# Editing a minibinder against pyrroline-5-carboxylate reductase

The surface covered by this binder was a mostly helical patch on a pyrroline-5-carboxylate reductase sequence from a Rhodospirillaceae bacterium, possibly just one domain of the protein. Two stretches of helix and the loop between them presented nonpolar side chains interspersed with charged and polar ones.

Target sequence: MSKNLNTRAQQATEEIFNILGVRPSGPQGDKVAQAIEQVIAQALKKGVERSTEAAMEVCAADRGMADRVSEEIRSANKALVANLSAMS

The starting binder had 71 residues and three helices: SEEEDKEFAEFYSALIDRLKKLLKAAKKKKKKKDDDEDDEDVEFYKKLIKKLKKKASNKKVMRKIYRIIFQ

Computed backbone of the complex, before any changes:
Amino acid sequence: MSKNLNTRAQQATEEIFNILGVRPSGPQGDKVAQAIEQVIAQALKKGVERSTEAAMEVCAADRGMADRVSEEIRSANKALVANLSAMS
Amino acid sequence: SEEEDKEFAEFYSALIDRLKKLLKAAKKKKKKKDDDEDDEDVEFYKKLIKKLKKKASNKKVMRKIYRIIFQ
């Protein structure tokens, strides 16, 4: 989430510009990339929150257990994203 | 899947909203005289939003854009 989010947003923005056939100035491109970065960050945050709430619902017995399950889910998602990035 | 389509629709809506905010900000700066760059910005954001909305009618293109963003 840290180092690659900004880079991912800038790469995605350039590809989107190519698909749409637009040619931004440097500052225009930067502002769009910043907007896309914020949208990506919010989507990832909501995904983690949804997964965490699902884990807590399944582990209704104990907050300690739910926290452990949520951390394992977060770790597994992080590993999956890393594996998908390496393959692609 | 239906879940991915729903998530894409939410992402697309959020992106359009943020682009509209950028457009409004550029229009505010245009009112303040002496910034030709803001005239280019207004036209750029209008064009970008229009093209993105036009591509949204094509699900193949929209899924390609979503995949690029979340790749």

All structures and binding changes here were computational predictions, and none was checked by measurement. A script chose the binder edits, and each mutant was built from and compared with the baseline, meaning the best design up to that point.

## L to D at position 15, L to Q at position 48

Our calculations indicated that this pair strongly disfavored complex formation. Binder L15 had grazed target I36 and V39, while L48 had rested against target F17 and V32. The mutant had no reliable placement, plausibly because polar groups are costly to bury against such greasy residues.

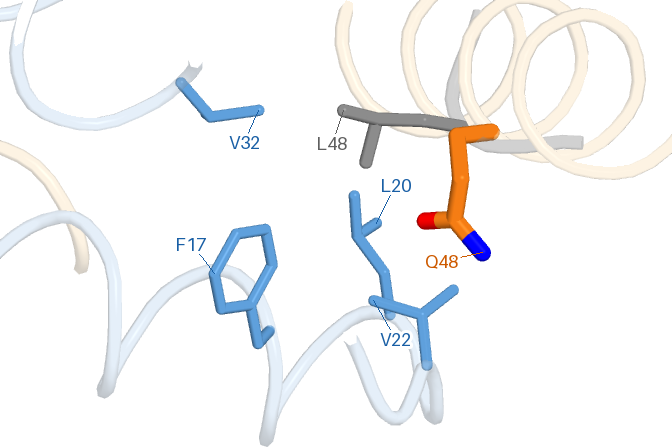
L to Q at position 48, overlaid on the earlier design's pose near target F17 and V32, with the old side chain gray, the new one orange and target residues blue. Here and below, any dashes link polar atoms that lie close in one sampled model; only those that persist from model to model count as bonds in the text.

## K to R at positions 6 and 59

Computed binding was essentially unaltered. Neither binder lysine had a persistent partner on the target. R59 still had none, and R6 came near the like charge of target R50, so the swaps offered no obvious new attraction.

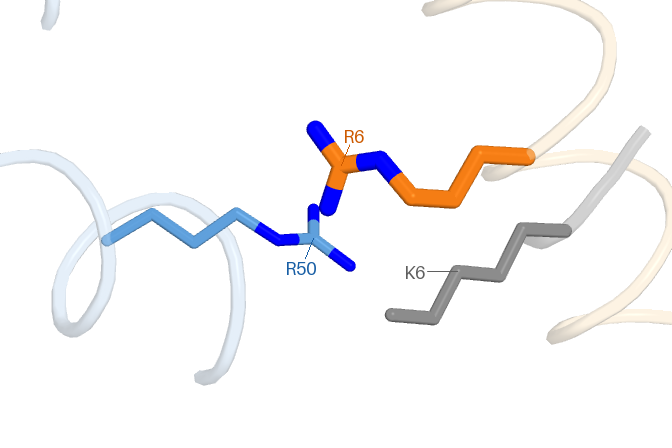
K to R at position 6, with target R50.

## F to M at position 11, E to T at position 40, K to F at position 51

With these edits, the target was predicted to be engaged less well than by the baseline. Binder K51 had lain against target L20 and V22 and hydrogen-bonded to the L20 backbone, whereas F51 kept only the nonpolar L20 contact. Binder M11 also loosened the contact with target V39, and position 40 stayed marginal. No single loss could be blamed.

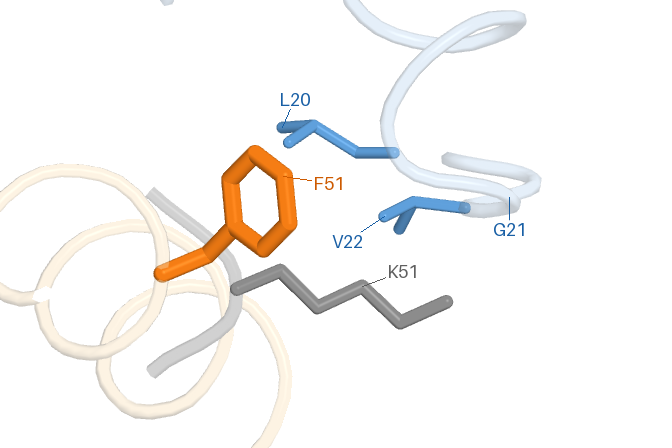
K to F at position 51, with target L20, G21 and V22.

## E to F at position 40, Y to L at position 45, K to D at position 47

The calculations indicated that this set disfavored binding. Binder F40 settled against target Q28, but L45 lost the tyrosine's light contacts with target Q28, K31 and V32, and D47 lost a faint one with target V22. Several contacts from the binder's first helix also disappeared, perhaps outweighing the gain.

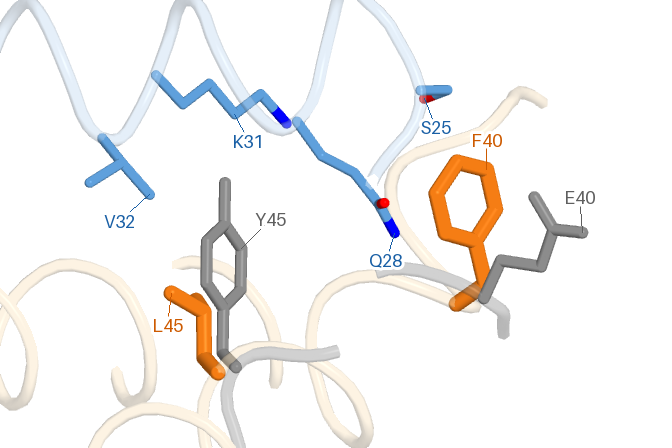
E to F at position 40 and Y to L at position 45, with target Q28, K31 and V32.

## F to V at position 11, Y to F at position 45

Tighter binding was computed for this mutant, which became the baseline. Without the hydroxyl, binder F45 sat against target K31, where a ring can cover the lysine's hydrocarbon stem. Binder D41 gained a salt bridge to that lysine, and I68 and I69 picked up target I16 and I36, respectively. V11 hardly reached target V39, which made F45 the likelier contributor, although it was not tested alone.

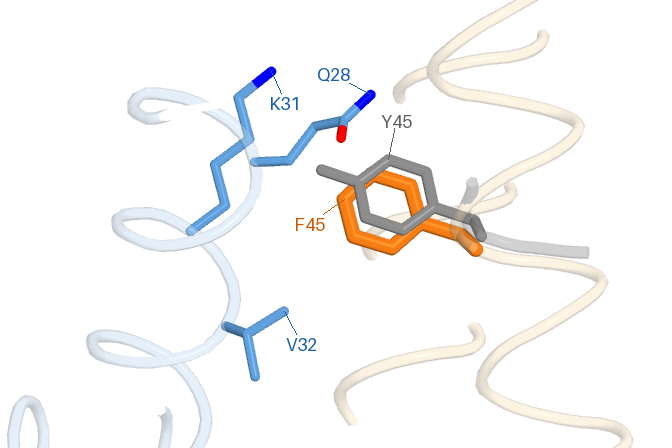
Y to F at position 45, with target Q28, K31 and V32.

## F to D at position 45, I to F at position 69

With this pair in place, predicted engagement was far worse, and the binder could not be positioned with confidence. Aspartate removed the ring lying against target K31. Binder I69 had nestled among target I16, I36 and I40, where a rigid ring may have fitted poorly.

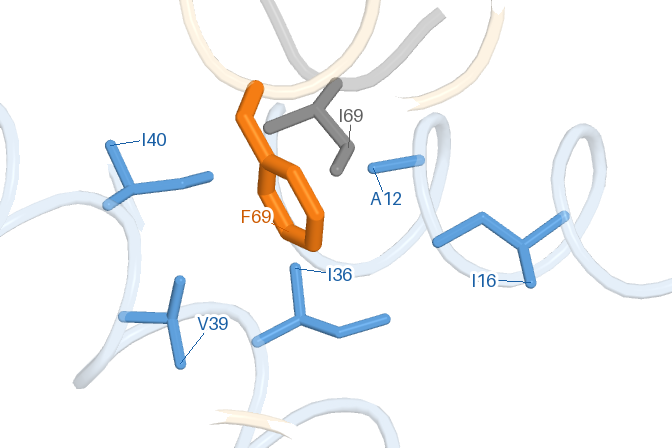
I to F at position 69, with target I16, I36 and I40.

## K to P at position 51, I to V at position 65

Our calculations put these edits at roughly neutral. Binder P51 still touched target L20 but lost the backbone hydrogen bond and the contact with target V22. The shorter V65 no longer reached target I16. Binder A14 regained target V39, but the contacts did not really explain why the losses, or a proline within a helix, were tolerated.

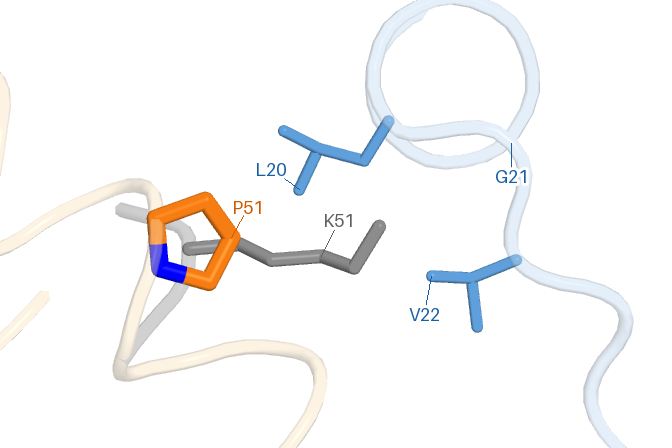
K to P at position 51, with target L20 and V22.

## E to W at position 10, K to V at position 55, I to W at position 69

Computed binding was weaker. Binder W10 traded a salt bridge with target R50 for contacts with target Q42, A43 and K46, although binder E7 took over the bridge. V55 leaned on target L20, and W69 added target V39 to the isoleucine's partners. Binder L19 and I68 lost contacts, hinting that the added bulk disturbed the fit.

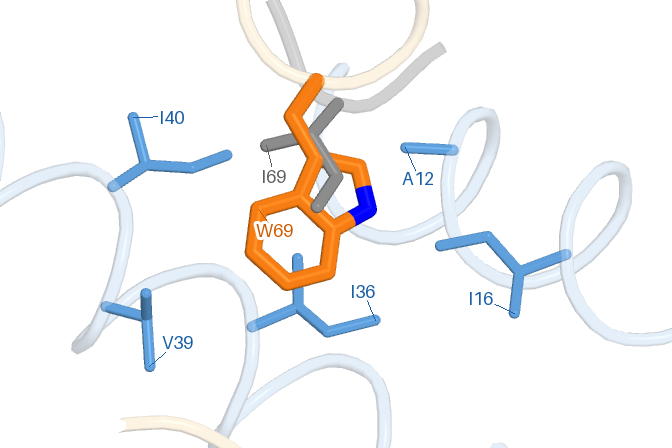
I to W at position 69, with target I16, I36, V39 and I40.

## E to P at position 2, F to M at position 70, Q to N at position 71

This mutant was predicted to engage the target better, and all its edits were carried forward. The backbone hydrogen bond to target R8 moved from binder position 71 to M70, which kept target A43 but eased off I40. N71 lost a hydrogen bond to target E15, and position 2 stayed clear of the interface. Binder A14 and L48 regained target V39 and V32, respectively, so a flexible methionine may have let the helices settle.

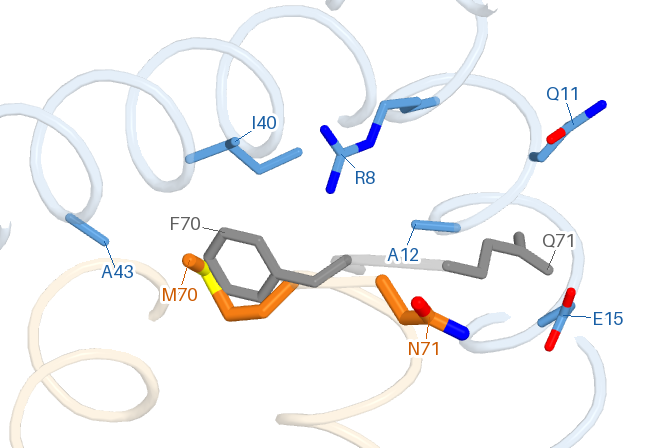
F to M at position 70 and Q to N at position 71, with target R8, E15, I40 and A43.

## L to I at position 15, E to T at position 40, D to N at position 41

The calculations indicated little effect on complex formation. Binder I15 added target I36 to the existing V39 contact, and T40 remained peripheral. N41 kept the hydrogen bond to target Q28 but, being uncharged, lost the salt bridge to K31. Gains and losses may have canceled.

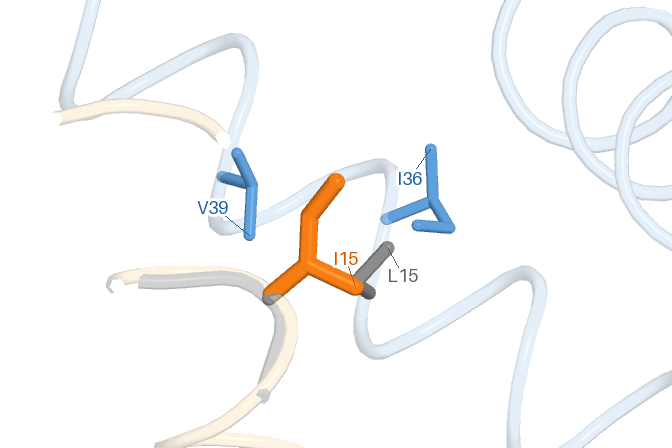
L to I at position 15, with target I36 and V39.

## L to V at position 19, F to M at position 45, K to W at position 47

Weaker binding was computed here. Binder V19 fell short of target V32, while M45 still met target K31. W47 moved onto target V22 as binder F44 and K51 lost it, and K51 also lost its hydrogen bond to target L20. The tryptophan may have crowded its neighbors off the loop.

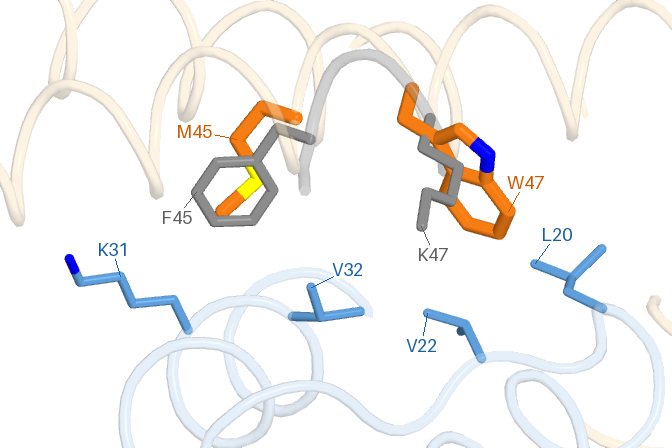
F to M at position 45 and K to W at position 47, with target L20, V22 and K31.

## L to M at position 15, F to I at position 44, I to A at position 68

With these edits, predicted engagement matched the baseline's. Binder M15 shifted from target V39 to I36. I44 kept target P24 and Q28 but lost F17 and V22, and A68 lost target I16. Binder L22 and F45 both picked up target V32, possibly compensating for the smaller side chains.

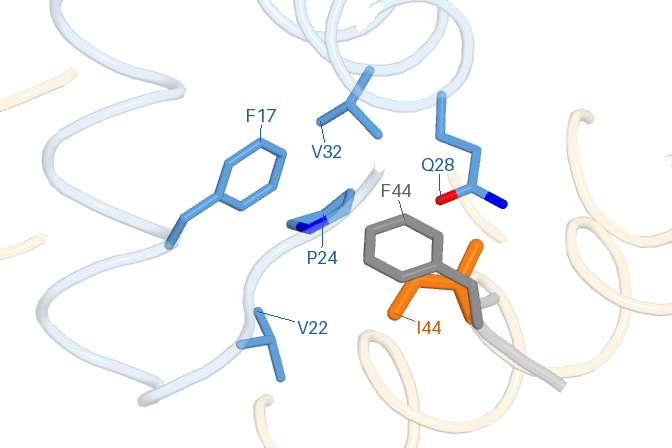
F to I at position 44, with target F17, V22, P24 and Q28.

## L to W at position 15, F to M at position 45, I to L at position 65

Our calculations indicated that this combination strongly disfavored the complex. Binder W15 spread from target V39 onto I16, A35 and I36, yet binder A14 and I69 lost their contacts with V39 and I36, suggesting that the indole acted as a wedge. M45 also left target K31, while L65 retained target I16.

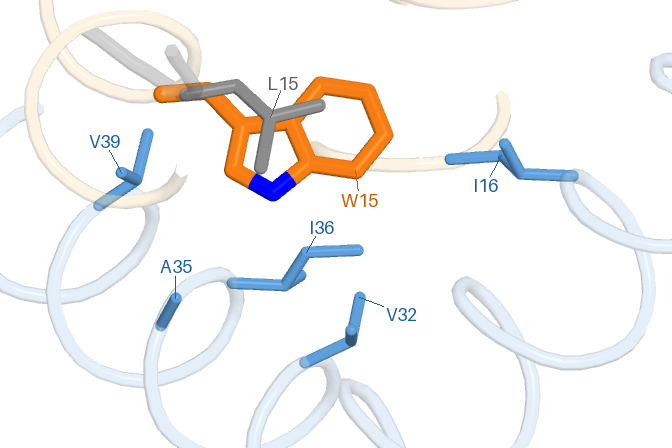
L to W at position 15, with target I16, A35, I36 and V39.

## F to E at position 45, L to V at position 48, I to T at position 69

Computed binding was much weaker, with no trustworthy arrangement of the complex. The original side chains had covered target K31 (position 45), F17 and V32 (position 48), and I16, I36 and I40 (position 69). Making positions 45 and 69 polar probably stripped away useful nonpolar contact.

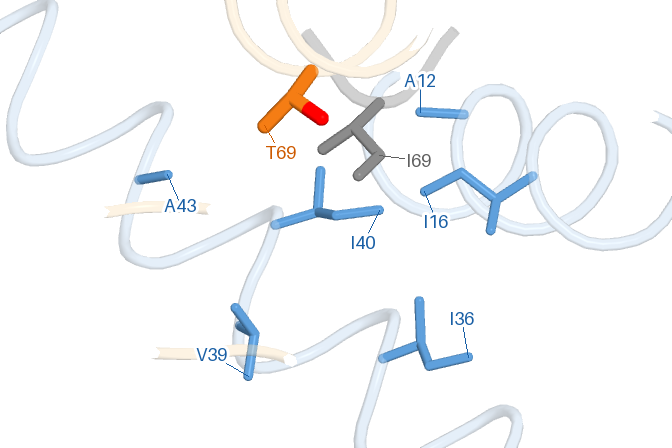
I to T at position 69, with target I16, I36 and I40.

## R to E at position 18, K to R at position 47, V to M at position 61

With this set in place, predicted engagement improved, and the mutant became the baseline. Binder E18 kept target A35 and Q38, added V39, and hydrogen-bonded to Q42 instead of Q38. The longer M61 reached target I19, which valine had only skimmed, while R47 stayed marginal. Either E18 or M61 could have driven the gain.

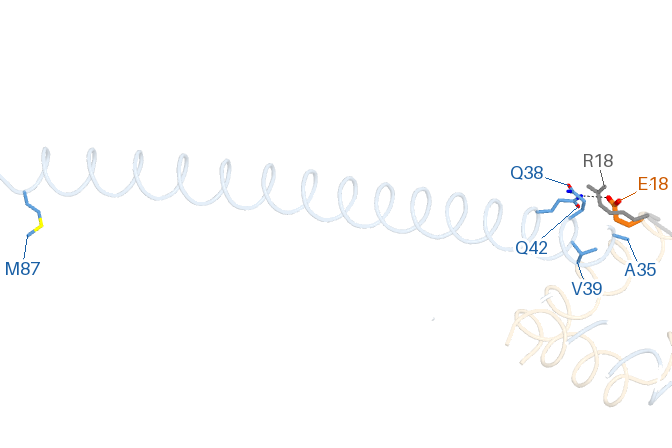
R to E at position 18, with target A35, Q38, V39 and Q42.

## F to K at position 44, K to V at position 64

The calculations indicated that this pair strongly disfavored binding, leaving the binder's placement uncertain. Binder F44 had sat among target F17, V22, P24 and Q28, and K64 against target I19. Since isoleucine had been tolerated at position 44, burying a charge was a likelier problem than losing the ring.

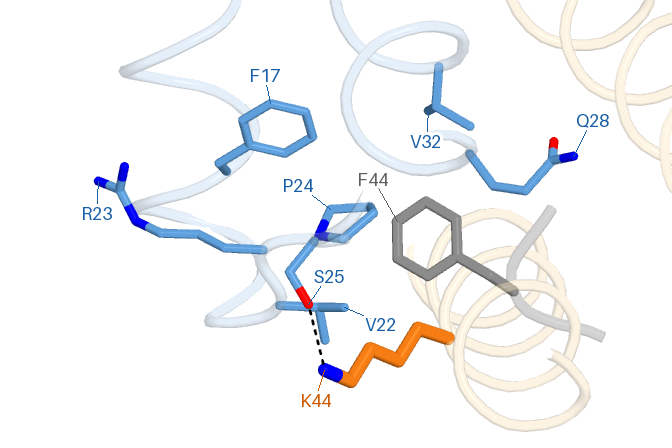
F to K at position 44, with target F17, V22, P24 and Q28.

## F to L at position 45, L to E at position 48, M to I at position 70

Far weaker binding was computed. Binder L45 lost target K31, and E48 left target F17 for V22, putting a carboxylate against nonpolar surface. I70 kept the backbone hydrogen bond to target R8 but gave up I40, A43 and L44. Any of these could have contributed.

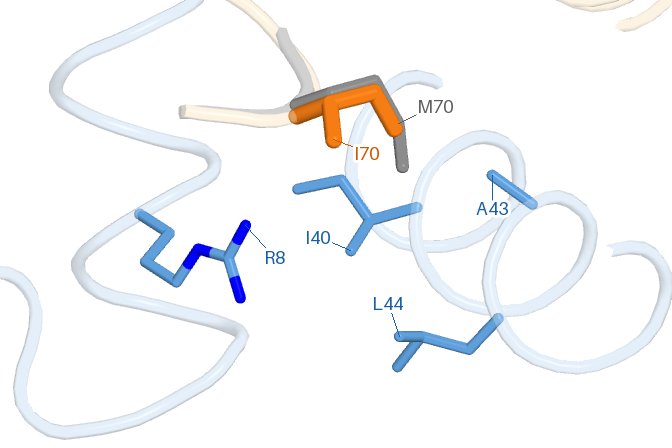
M to I at position 70, with target R8, I40, A43 and L44.

## E to D at position 10, L to V at position 48, M to L at position 70

This mutant was predicted to engage the target about as well as the baseline. Binder D10 formed salt bridges with target K46 as well as R50. V48 only brushed target F17, and L70 kept target I40 and A43 while losing R8 and L44. Valine's tolerance here suggested that the earlier V48 mutant suffered mainly from its other edits.

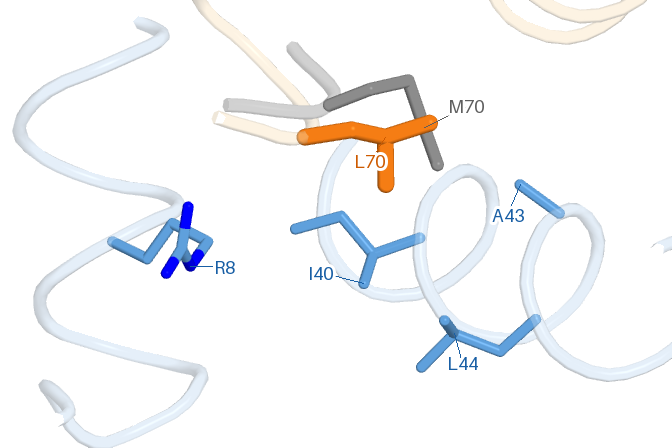
M to L at position 70, with target R8, I40, A43 and L44.

## The final design and what the predictions favored

The best design overall carried P2, V11, E18, F45, R47, M61, M70 and N71. It was predicted to bind far better than the starting binder, with a confidently modeled interface.

Final sequence: SPEEDKEFAEVYSALIDELKKLLKAAKKKKKKKDDDEDDEDVEFFKRLIKKLKKKASNKKMMRKIYRIIMN

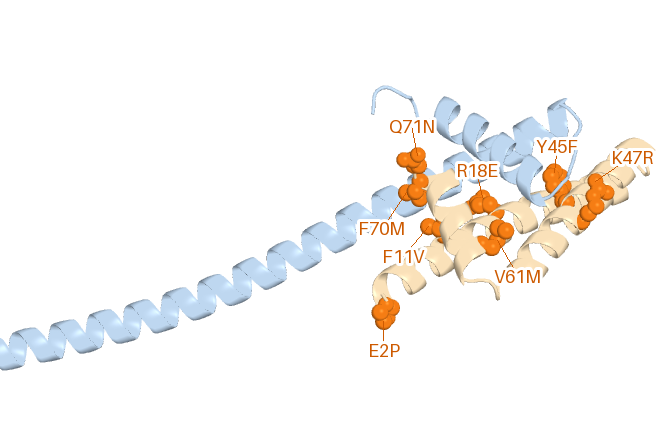
The final complex, with the target pale blue, the binder pale orange and side chains that differ from the start as orange spheres.

The predictions favored a nonpolar core: binder F44 and L48 around target F17 and the adjoining loop, F45 against target K31, and I69 among target I16, I36 and I40. Smaller nonpolar residues were tolerated at positions 44 and 48, whereas every mutant replacing F45 or I69 fared worse. Medium-sized nonpolar side chains suited binder position 15, facing target I36 and V39, and position 70, facing target I40 and A43. M61 extended the coverage to target I19.

At the rim, the favored design paired binder E10 with target R50, E18 with target Q42, and D41 with target Q28 and K31. The predictions argued against polar or charged residues at binder positions 15, 44, 45, 48 and 69, and against bulky aromatics at 15 and 69, even when they touched more of the target. Because edits always came in groups, these preferences remained inferences.